Designing a small helical binder for MxaD

The MxaD protein from Betaproteobacteria presents a mixed chemical surface. Arginines and acidic side chains stand close together on its strands, beside a proline-containing loop. A partner must displace water from these charged groups, offer suitable interactions in return, and fit the nonpolar surface between them. All structures and outcomes described here are model-based predictions, and none has been tested experimentally.

Target sequence: MNPRLHIASRAAACTLLGCLAQAALAHGPTPQKIDEQVEVAAPPAAAWALVGDFTRFATWHPGLAASTADRGNSVGSRRTLTLARGGTLTEELDERLDGEMSMSYRSGRDLDPAVLPVGSYSVRLRVLPAGSGSRIEWRARAYRADSGNEPAEGQDDEAAVTALREFIRPALAAAREQLQPR

Starting binder, 70 residues: MDDFAADLDPEDRAELIRAFVSYFKRNGIFPGLSDAELEDALKDLSDEQLLRMDFGHYQNEDFYLYLANR

Computed backbone of the complex, before any changes:
């Protein structure tokens, strides 16, 4: 092997690596923040028992026909959500802290824009004390379905934000209703 | 209705770093580093670097290069 070819190969590799780093910095949609919450009459432990169970989302989300999870409430569990309107979503549990009444999860890699016009999203769900009751916070970070510089209508930032708000607001409202005193 | 998400506040940043540690460990990525070592190294990254990894479904190329040159 000619030593000059080795030097040229190393220089070319450095140039290609630099070009890839530049391309990565130039692209990618700006993340969108979706912050939703509801105040409920129930104490925090009761609210957490309902919304903090990763396996039972369909028991309080009226837009879901079913929810199943492959590893229960364990980190790394994947849940499959069957939408009442059709289609499925998958989510993977990244963190669940009973003592802090919080969990974080993210969308699966197989998210279909026809089902939800979002490229990917992550969520932190928390229950906190609020007066004599509780507050349920649902905070998401999302990327639009069309990651191009001029995204198609219906797959842009506004579509992603609207879709996630419309997905979660009915669930939070239903949780509030279920957590009312009798 | 707030729809702006340009920056990571400190709580969101801490949560994202923990999510990366969780993902790397359960997928056997960087198996020679402890959770604390991974968390400490991720804290050196900028918000932009963390968000780029987040957009890339926890893609770790930039973080791998950071660790290699550390």
């Amino acid at each position: 092997m000619n030593p000059r070819l080795h030097i040229a190969s190393r220089a070319a590799a450095c140039t290609l690596l630099g070009c890839l780093a530049q391309a990565a910095l130039a692209h990618g949609p700006t993340p969108q923040k979706i912050d939703e919450q509801v105040e409920v009459a129930a104490p925090p432990a009761a609210a957490w028992a309902l919304v903090g169970d990763f396996t039972r989302f369909a028991t309080w989300h009226p837009g879901l026909a079913a929810s199943t999870a492959d590893r229960g409430n364990s980190v790394g569990s994947r849940r499959t959500l069957t939408l009442a309107r059709g289609g499925t979503l998958t989510e993977e549990l990244d963190e669940r802290l009973d003592g802090e009444m919080s969990m974080s999860y993210r969308s699966g890699r197989d998210l279909d824009p026809a089902v939800l016009p979002v490229g990917s999203y992550s969520v932190r769900l928390r229950v906190l004390p609020a007066g004599s009751g509780s507050r349920i916070e649902w905070r998401a970070r999302a990327y639009r379905a069309d990651s191009g510089n001029e995204p198609a209508e219906g797959q842009d930032d506004e579509a992603a934000v609207t879709a996630l708000r419309e997905f979660i607001r009915p669930a939070l409202a239903a949780a509030r209703e279920q957590l009312q005193p009798r | 209705m707030d729809d702006f998400a340009a920056d990571l506040d400190p709580e969101d940043r801490a949560e994202l770093i923990r999510a990366f540690v969780s993902y790397f460990k359960r997928n056997g990525i960087f198996p020679g580093l402890s959770d604390a070592e991974l968390e400490d190294a991720l804290k050196d990254l900028s918000d932009e670097q963390l968000l780029r990894m987040d957009f890339g479904h926890y893609q770790n190329e930039d973080f791998y290069l950071y660790l290699a040159n550390r």

At the outset, the binder's first helix and the preceding loop set D9, E11 and D12 against target K33, R124, R126 and R139, while R18 and R26 meet the target's acids. The third helix lies against target P29, P31 and Y143. Each round mutates the working design, the best so far, and is compared with it.

In the D54->E, E61->G variant of round 1, the predicted interaction with the target is strengthened. E54 keeps the aspartate's salt bridge to target R141 and its hydrogen bond and packing with Y143, and adds a hydrogen bond to S122. Binder L8 also settles against R141. Position 61 makes no lasting contact, so glutamate's longer reach is the likelier cause, though it is not isolated. Both mutations enter the working design.

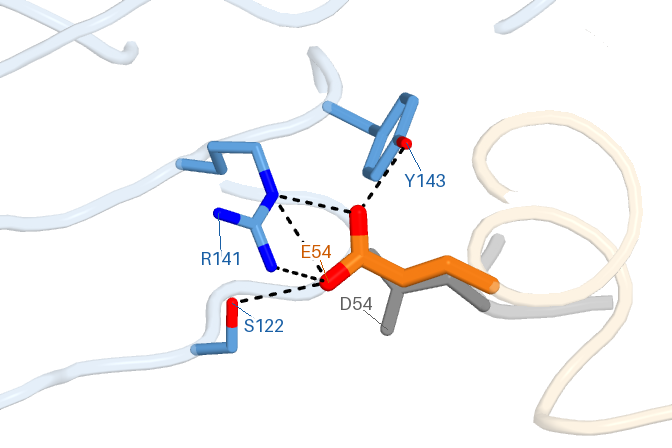
D54->E beside target S122, R141 and Y143, with the old side chain gray, the new one orange and target residues blue. Dashes in these pictures mark polar contacts in a single prediction; the text counts only contacts that most of the models share.

With L16->F, A19->V and L65->V, round 2 is predicted to bind more loosely. F16 rests on target R141, which leucine only grazed, V19 stays on target D94, and position 65 remains out of contact. The binder shifts and its L8 leaves R141, so the larger ring may merely displace an existing contact.

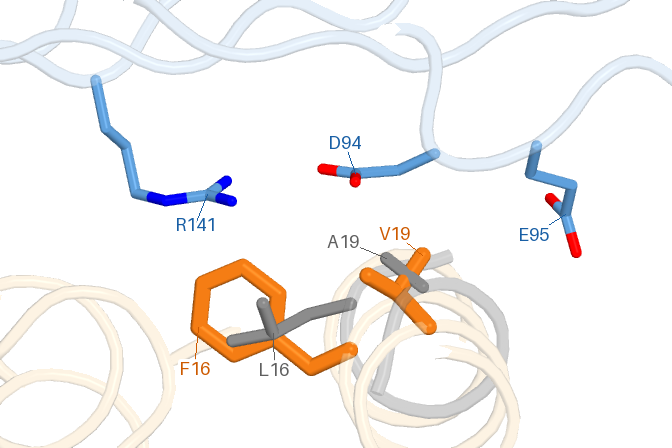
A19->V and L16->F near target D94, E95 and R141.

In round 3, the computed effect of E54->V and Y58->H is strongly detrimental. No reliable bound arrangement emerges. Valine cannot reproduce the polar bonds of E54, and histidine may be too short to replace Y58, which hydrogen-bonds to target D94 and lies against R106. Either loss could be responsible.

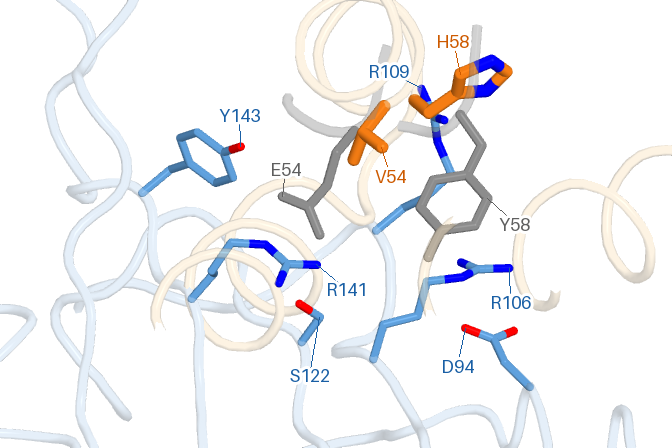
E54->V and Y58->H laid onto the earlier pose, near target D94, R106, S122 and R141.

In round 4, with E11->W, L51->T and E54->Q, the modelled interaction is greatly weakened. The binder docks differently. W11 spreads over target S122, V123, R124, R139 and R141, but the salt bridges to R124 and R126 are gone. T51 loses leucine's hold on target P31 and Y143, and Q54 bonds instead to the backbone of G28 and P29. Broad aromatic packing apparently cannot offset these losses.

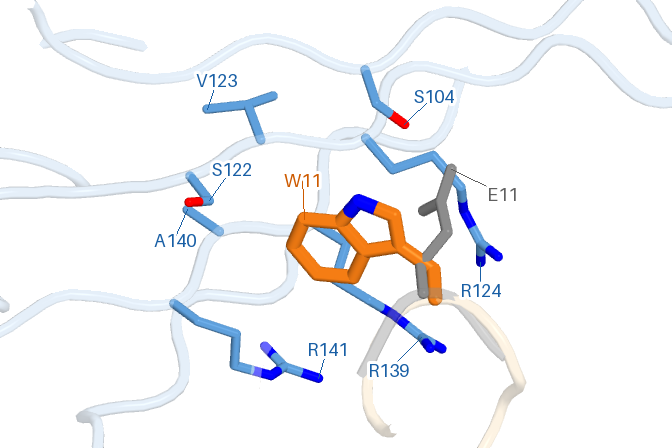
E11->W near target S122, R124, R139 and R141, with the old binder laid onto the new pose.

Round 5 brings E15->M, F55->Y and H57->R, and the binder is expected to hold more loosely. M15 retains packing on target S104 and R124, shedding both a hydrogen bond to S104 and an awkward proximity to E95. Y55 keeps most of phenylalanine's contacts. R57 moves from target R109 to R106, where repulsion between like charges may contribute to the shifted pose and the loss of binder Y58's bond to target D94.

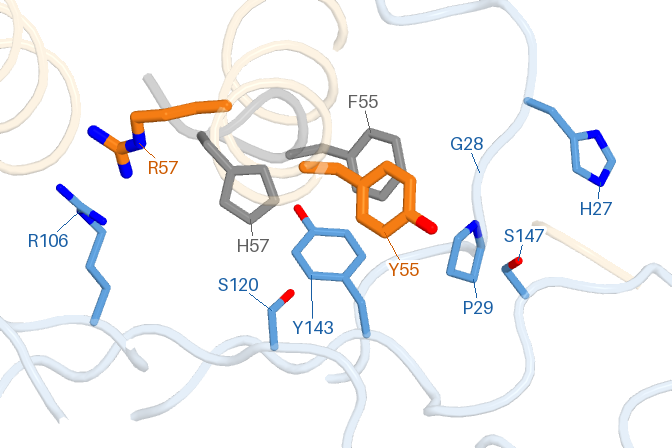
F55->Y and H57->R near target P29, R106 and Y143.

The predicted effect of L8->H and G61->D in round 6 is severely detrimental. The binder finds no convincing placement. L8 had lain against target R141, and polar histidine may suit that contact poorly. Position 61 was not touching the target, so contacts say little about its part.

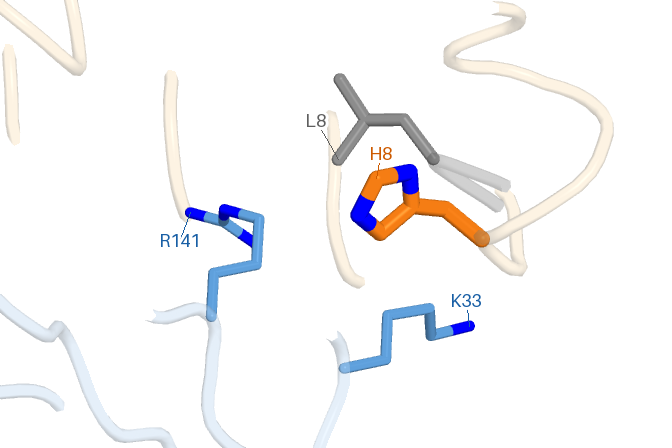
L8->H laid onto the earlier pose, beside target K33 and R141.

In the F4->G, H57->Y variant of round 7, the computed interaction is essentially preserved. Glycine gives up packing on target T30, while Y57 extends histidine's contact with R109 to G108 and S120 and hydrogen-bonds to the G119 backbone. The pose shifts, and gain and loss may cancel. Neither mutation is kept.

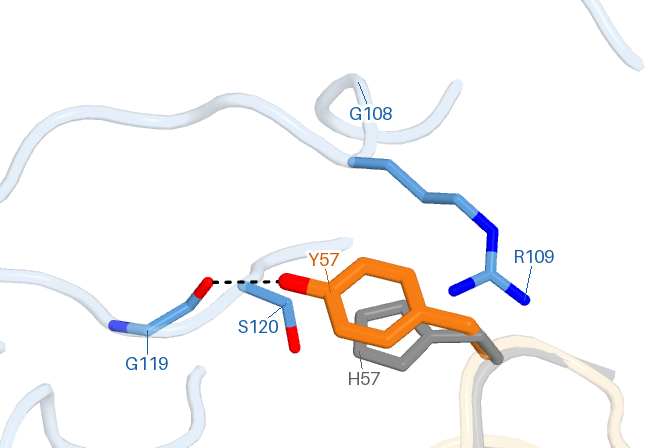
H57->Y among target G108, R109, G119 and S120.

Carrying E11->K, E15->T and L65->E, round 8 is predicted to bind far more loosely. K11 puts a positive charge near target R126, where glutamate had paired with both R124 and R126. T15 keeps only its packing on R124, and E65 makes no contact. As the binder moves, its H57 and Y58 lose their links to target R109 and D94. The charge reversal is the most plausible cause.

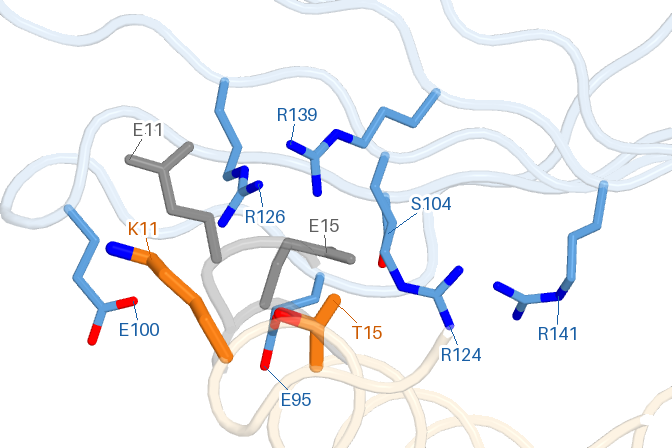
E15->T and E11->K near target E95, S104, R124 and R126.

In round 9, the modelled effect of L16->A, L42->F and E48->N is highly detrimental. No dependable complex forms, although L16 only brushed target R141 and the other two had no stable contact. The interface does not explain this; the binder's own packing may be disturbed.

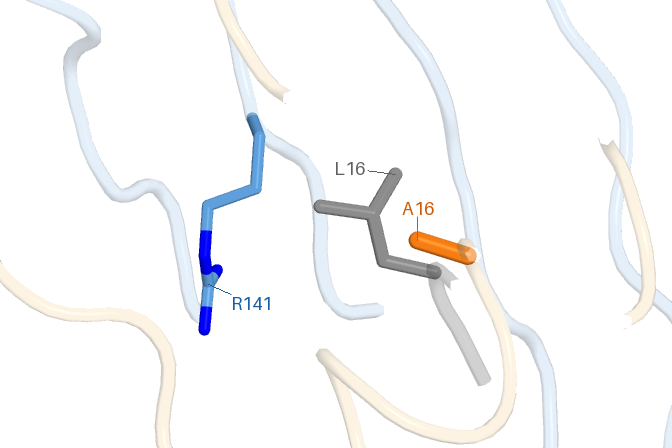
L16->A beside target R141.

With L8->M and Y64->H in round 10, the predicted interaction is about unchanged. The pose shifts, M8 only skims target R141, and H64 loses tyrosine's packing and backbone hydrogen bonds at target I7 and A8. Those contacts seem dispensable, but the working design stays as it is.

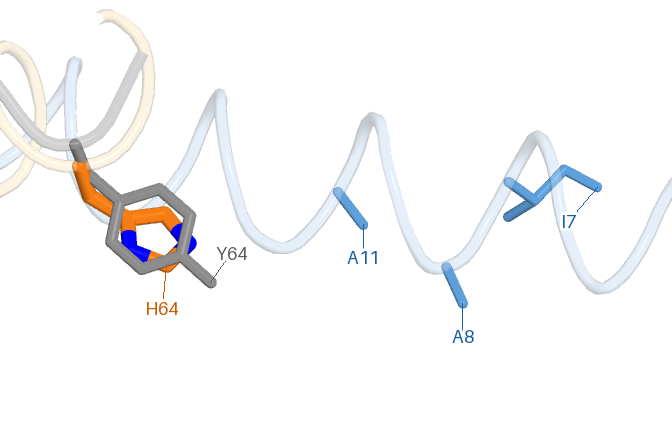
Y64->H near target I7, A8 and A11.

Round 11 combines E15->L, A19->I and F55->Y, and is predicted to bind more tightly. L15 stays on target R124, gives up the contacts with S104, and removes a negative charge near E95. I19 puts a larger side chain against target D94, and Y55 lies on G28, P29 and Y143 but leaves S147. The pose shifts, costing binder R18 its packing on E95 and binder S22 its bond to the D94 backbone. Relieved repulsion and closer nonpolar fit may help together, yet Y55 and other uncharged residues at 15 and 19 also appeared in poorer variants, so no single mutation earns the credit. All three join the working design.

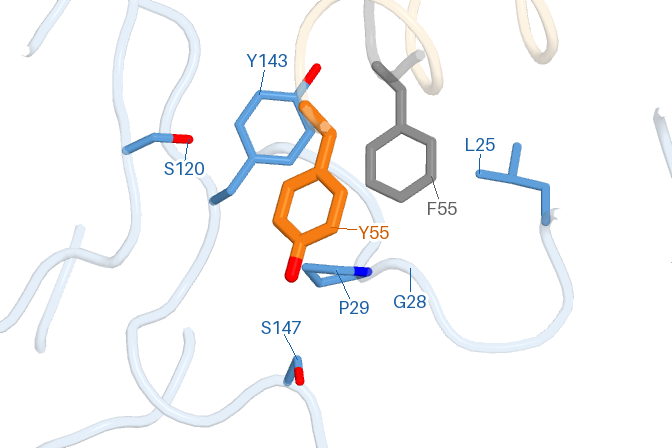
F55->Y near target G28, P29, Y143 and S147.

The computed effect of D12->R and A68->S in round 12 is very detrimental. D12 had formed a salt bridge with target R139. R12 hydrogen-bonds to S122 but crowds the positive R141, and binder L51 comes away from target P31 and R141. Since position 68 makes no contact, the reversed charge is probably responsible.

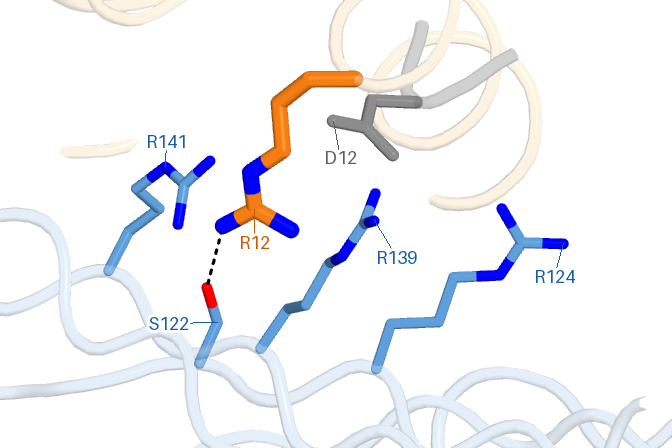
D12->R near target S122, R124, R139 and R141.

In the L8->H, I19->L, Y23->H variant of round 13, the modelled interaction is sharply weakened. No credible pose remains. I19 had rested on target D94, while L8 lightly touched R141 and Y23 skirted E92, R106 and R109. Such modest contacts explain little, although H8 has now twice accompanied this result.

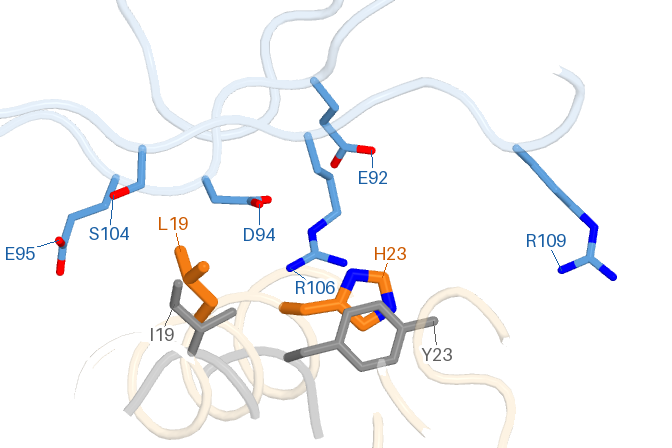
I19->L and Y23->H near target E92, D94, R106 and R109.

With L15->S, R18->K and E54->L, round 14 is expected to bind much more loosely. Its placement is unresolved. Serine offers less surface to target R124, and lysine might or might not retain the salt bridge to E95. Leucine cannot make glutamate's bonds to target S122, R141 and Y143, which again suggests that position 54 matters.

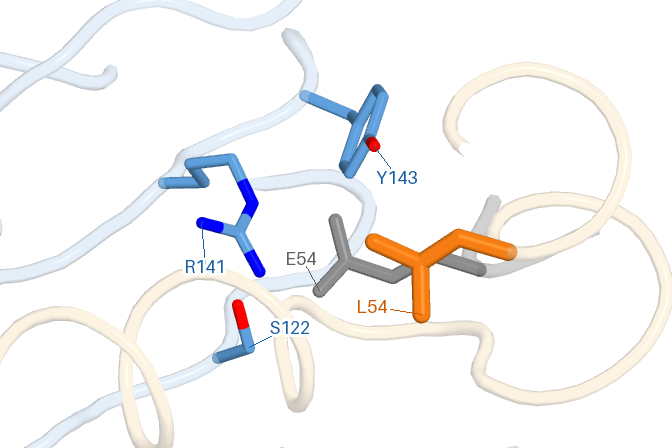
E54->L laid onto the earlier pose, beside target S122, R141 and Y143.

In round 15, the predicted effect of E11->P, L51->F and Y55->P is heavily detrimental. No trustworthy pose is found. The prolines remove the acid facing target R124 and R126 and the ring on P29 and Y143. Lacking a backbone amide hydrogen, they may also distort both contacting helices, which obscures any effect of F51 near target P31.

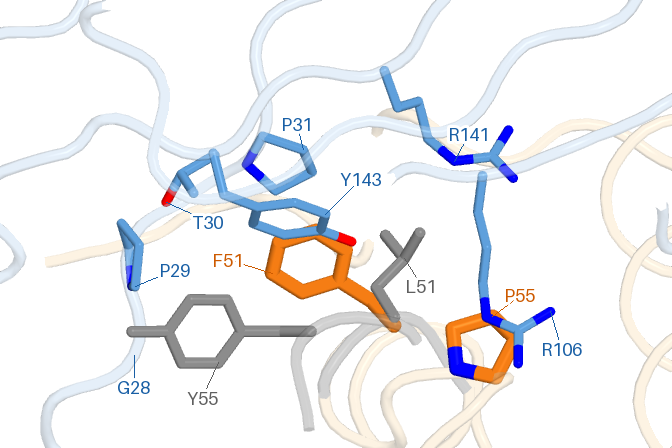
L51->F and Y55->P laid onto the earlier pose, near target P29, P31 and Y143.

In the E54->K, R70->V variant of round 16, the computed interaction is much weakened. K54 still hydrogen-bonds to target S122 but loses R141 and Y143, and binder L51 lets go of target P31, R141 and Y143. New contacts in the shifted pose, including a salt bridge from binder D12 to R141, do not compensate. With position 70 out of contact, the loss of the acid at 54 is the likely cause.

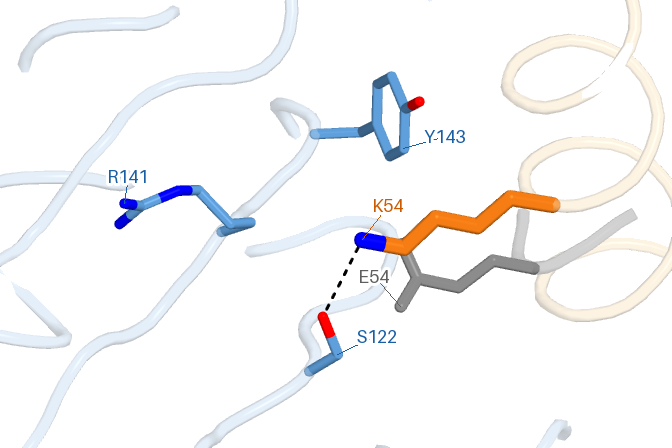
E54->K beside target S122, R141 and Y143.

Round 17 introduces R18->F, R52->K and Y58->E, and is predicted to bind more loosely. F18 touches target E95 without arginine's salt bridge, and K52 only grazes L25. E58 trades the hydrogen bond to target D94 for one to S120 and a salt bridge to R106. Binder E54 also pairs with R106 but stops packing on Y143. The new ion pairs apparently do not repay what is lost.

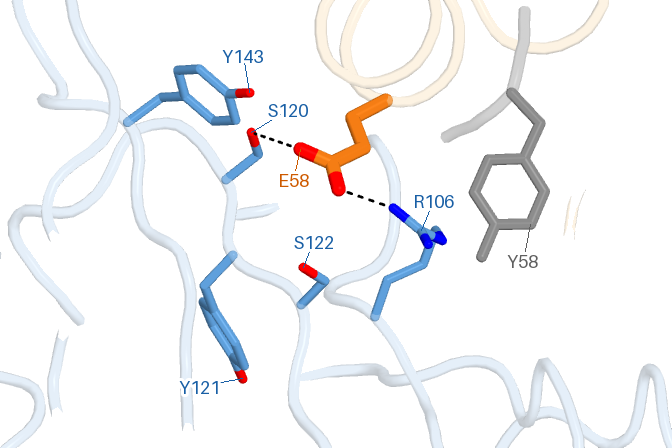
Y58->E near target R106, S120 and Y143, with the old binder laid onto the new pose.

The best design overall is that of round 11, carrying E15->L, A19->I, D54->E, F55->Y and E61->G. It is predicted to bind better than the starting design, and its interface is modelled with confidence.

Final binder: MDDFAADLDPEDRALLIRIFVSYFKRNGIFPGLSDAELEDALKDLSDEQLLRMEYGHYQNGDFYLYLANR

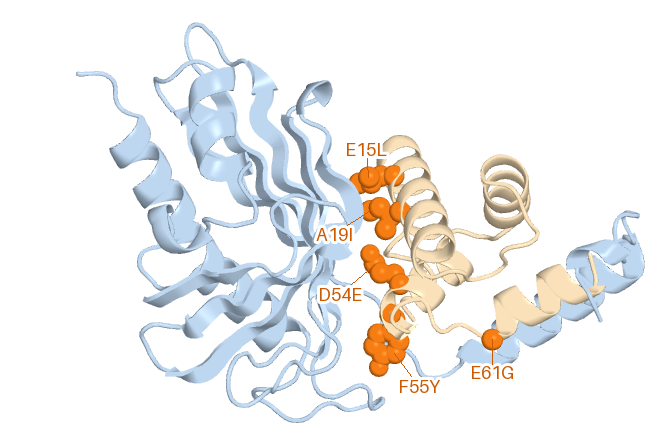
The final complex, with the target pale blue, the binder pale orange and side chains that differ from the start as orange spheres.

The predictions favor a binder that matches this target's charges locally. Acids belong at binder position 11, facing target R124 and R126, and at 9 and 12, facing R139. Glutamate is favored at 54, where it links target S122, R141 and Y143. The target's acids, E92, D94 and E95, are met by binder R18 and R26.

Around these pairs, the predictions favor nonpolar packing: binder L15 on target R124, I19 on D94, L51 on P31, and an aromatic ring at 55 on P29 and Y143. Binder Y58 bridges target D94 and R106. Because mutations always came in groups, these preferences remain inferences. The features to avoid are positive charge at binder positions 11, 12, 54 and probably 57, an uncharged residue at 54, histidine at 8, proline in the contacting helices, and added bulk that costs an established salt bridge.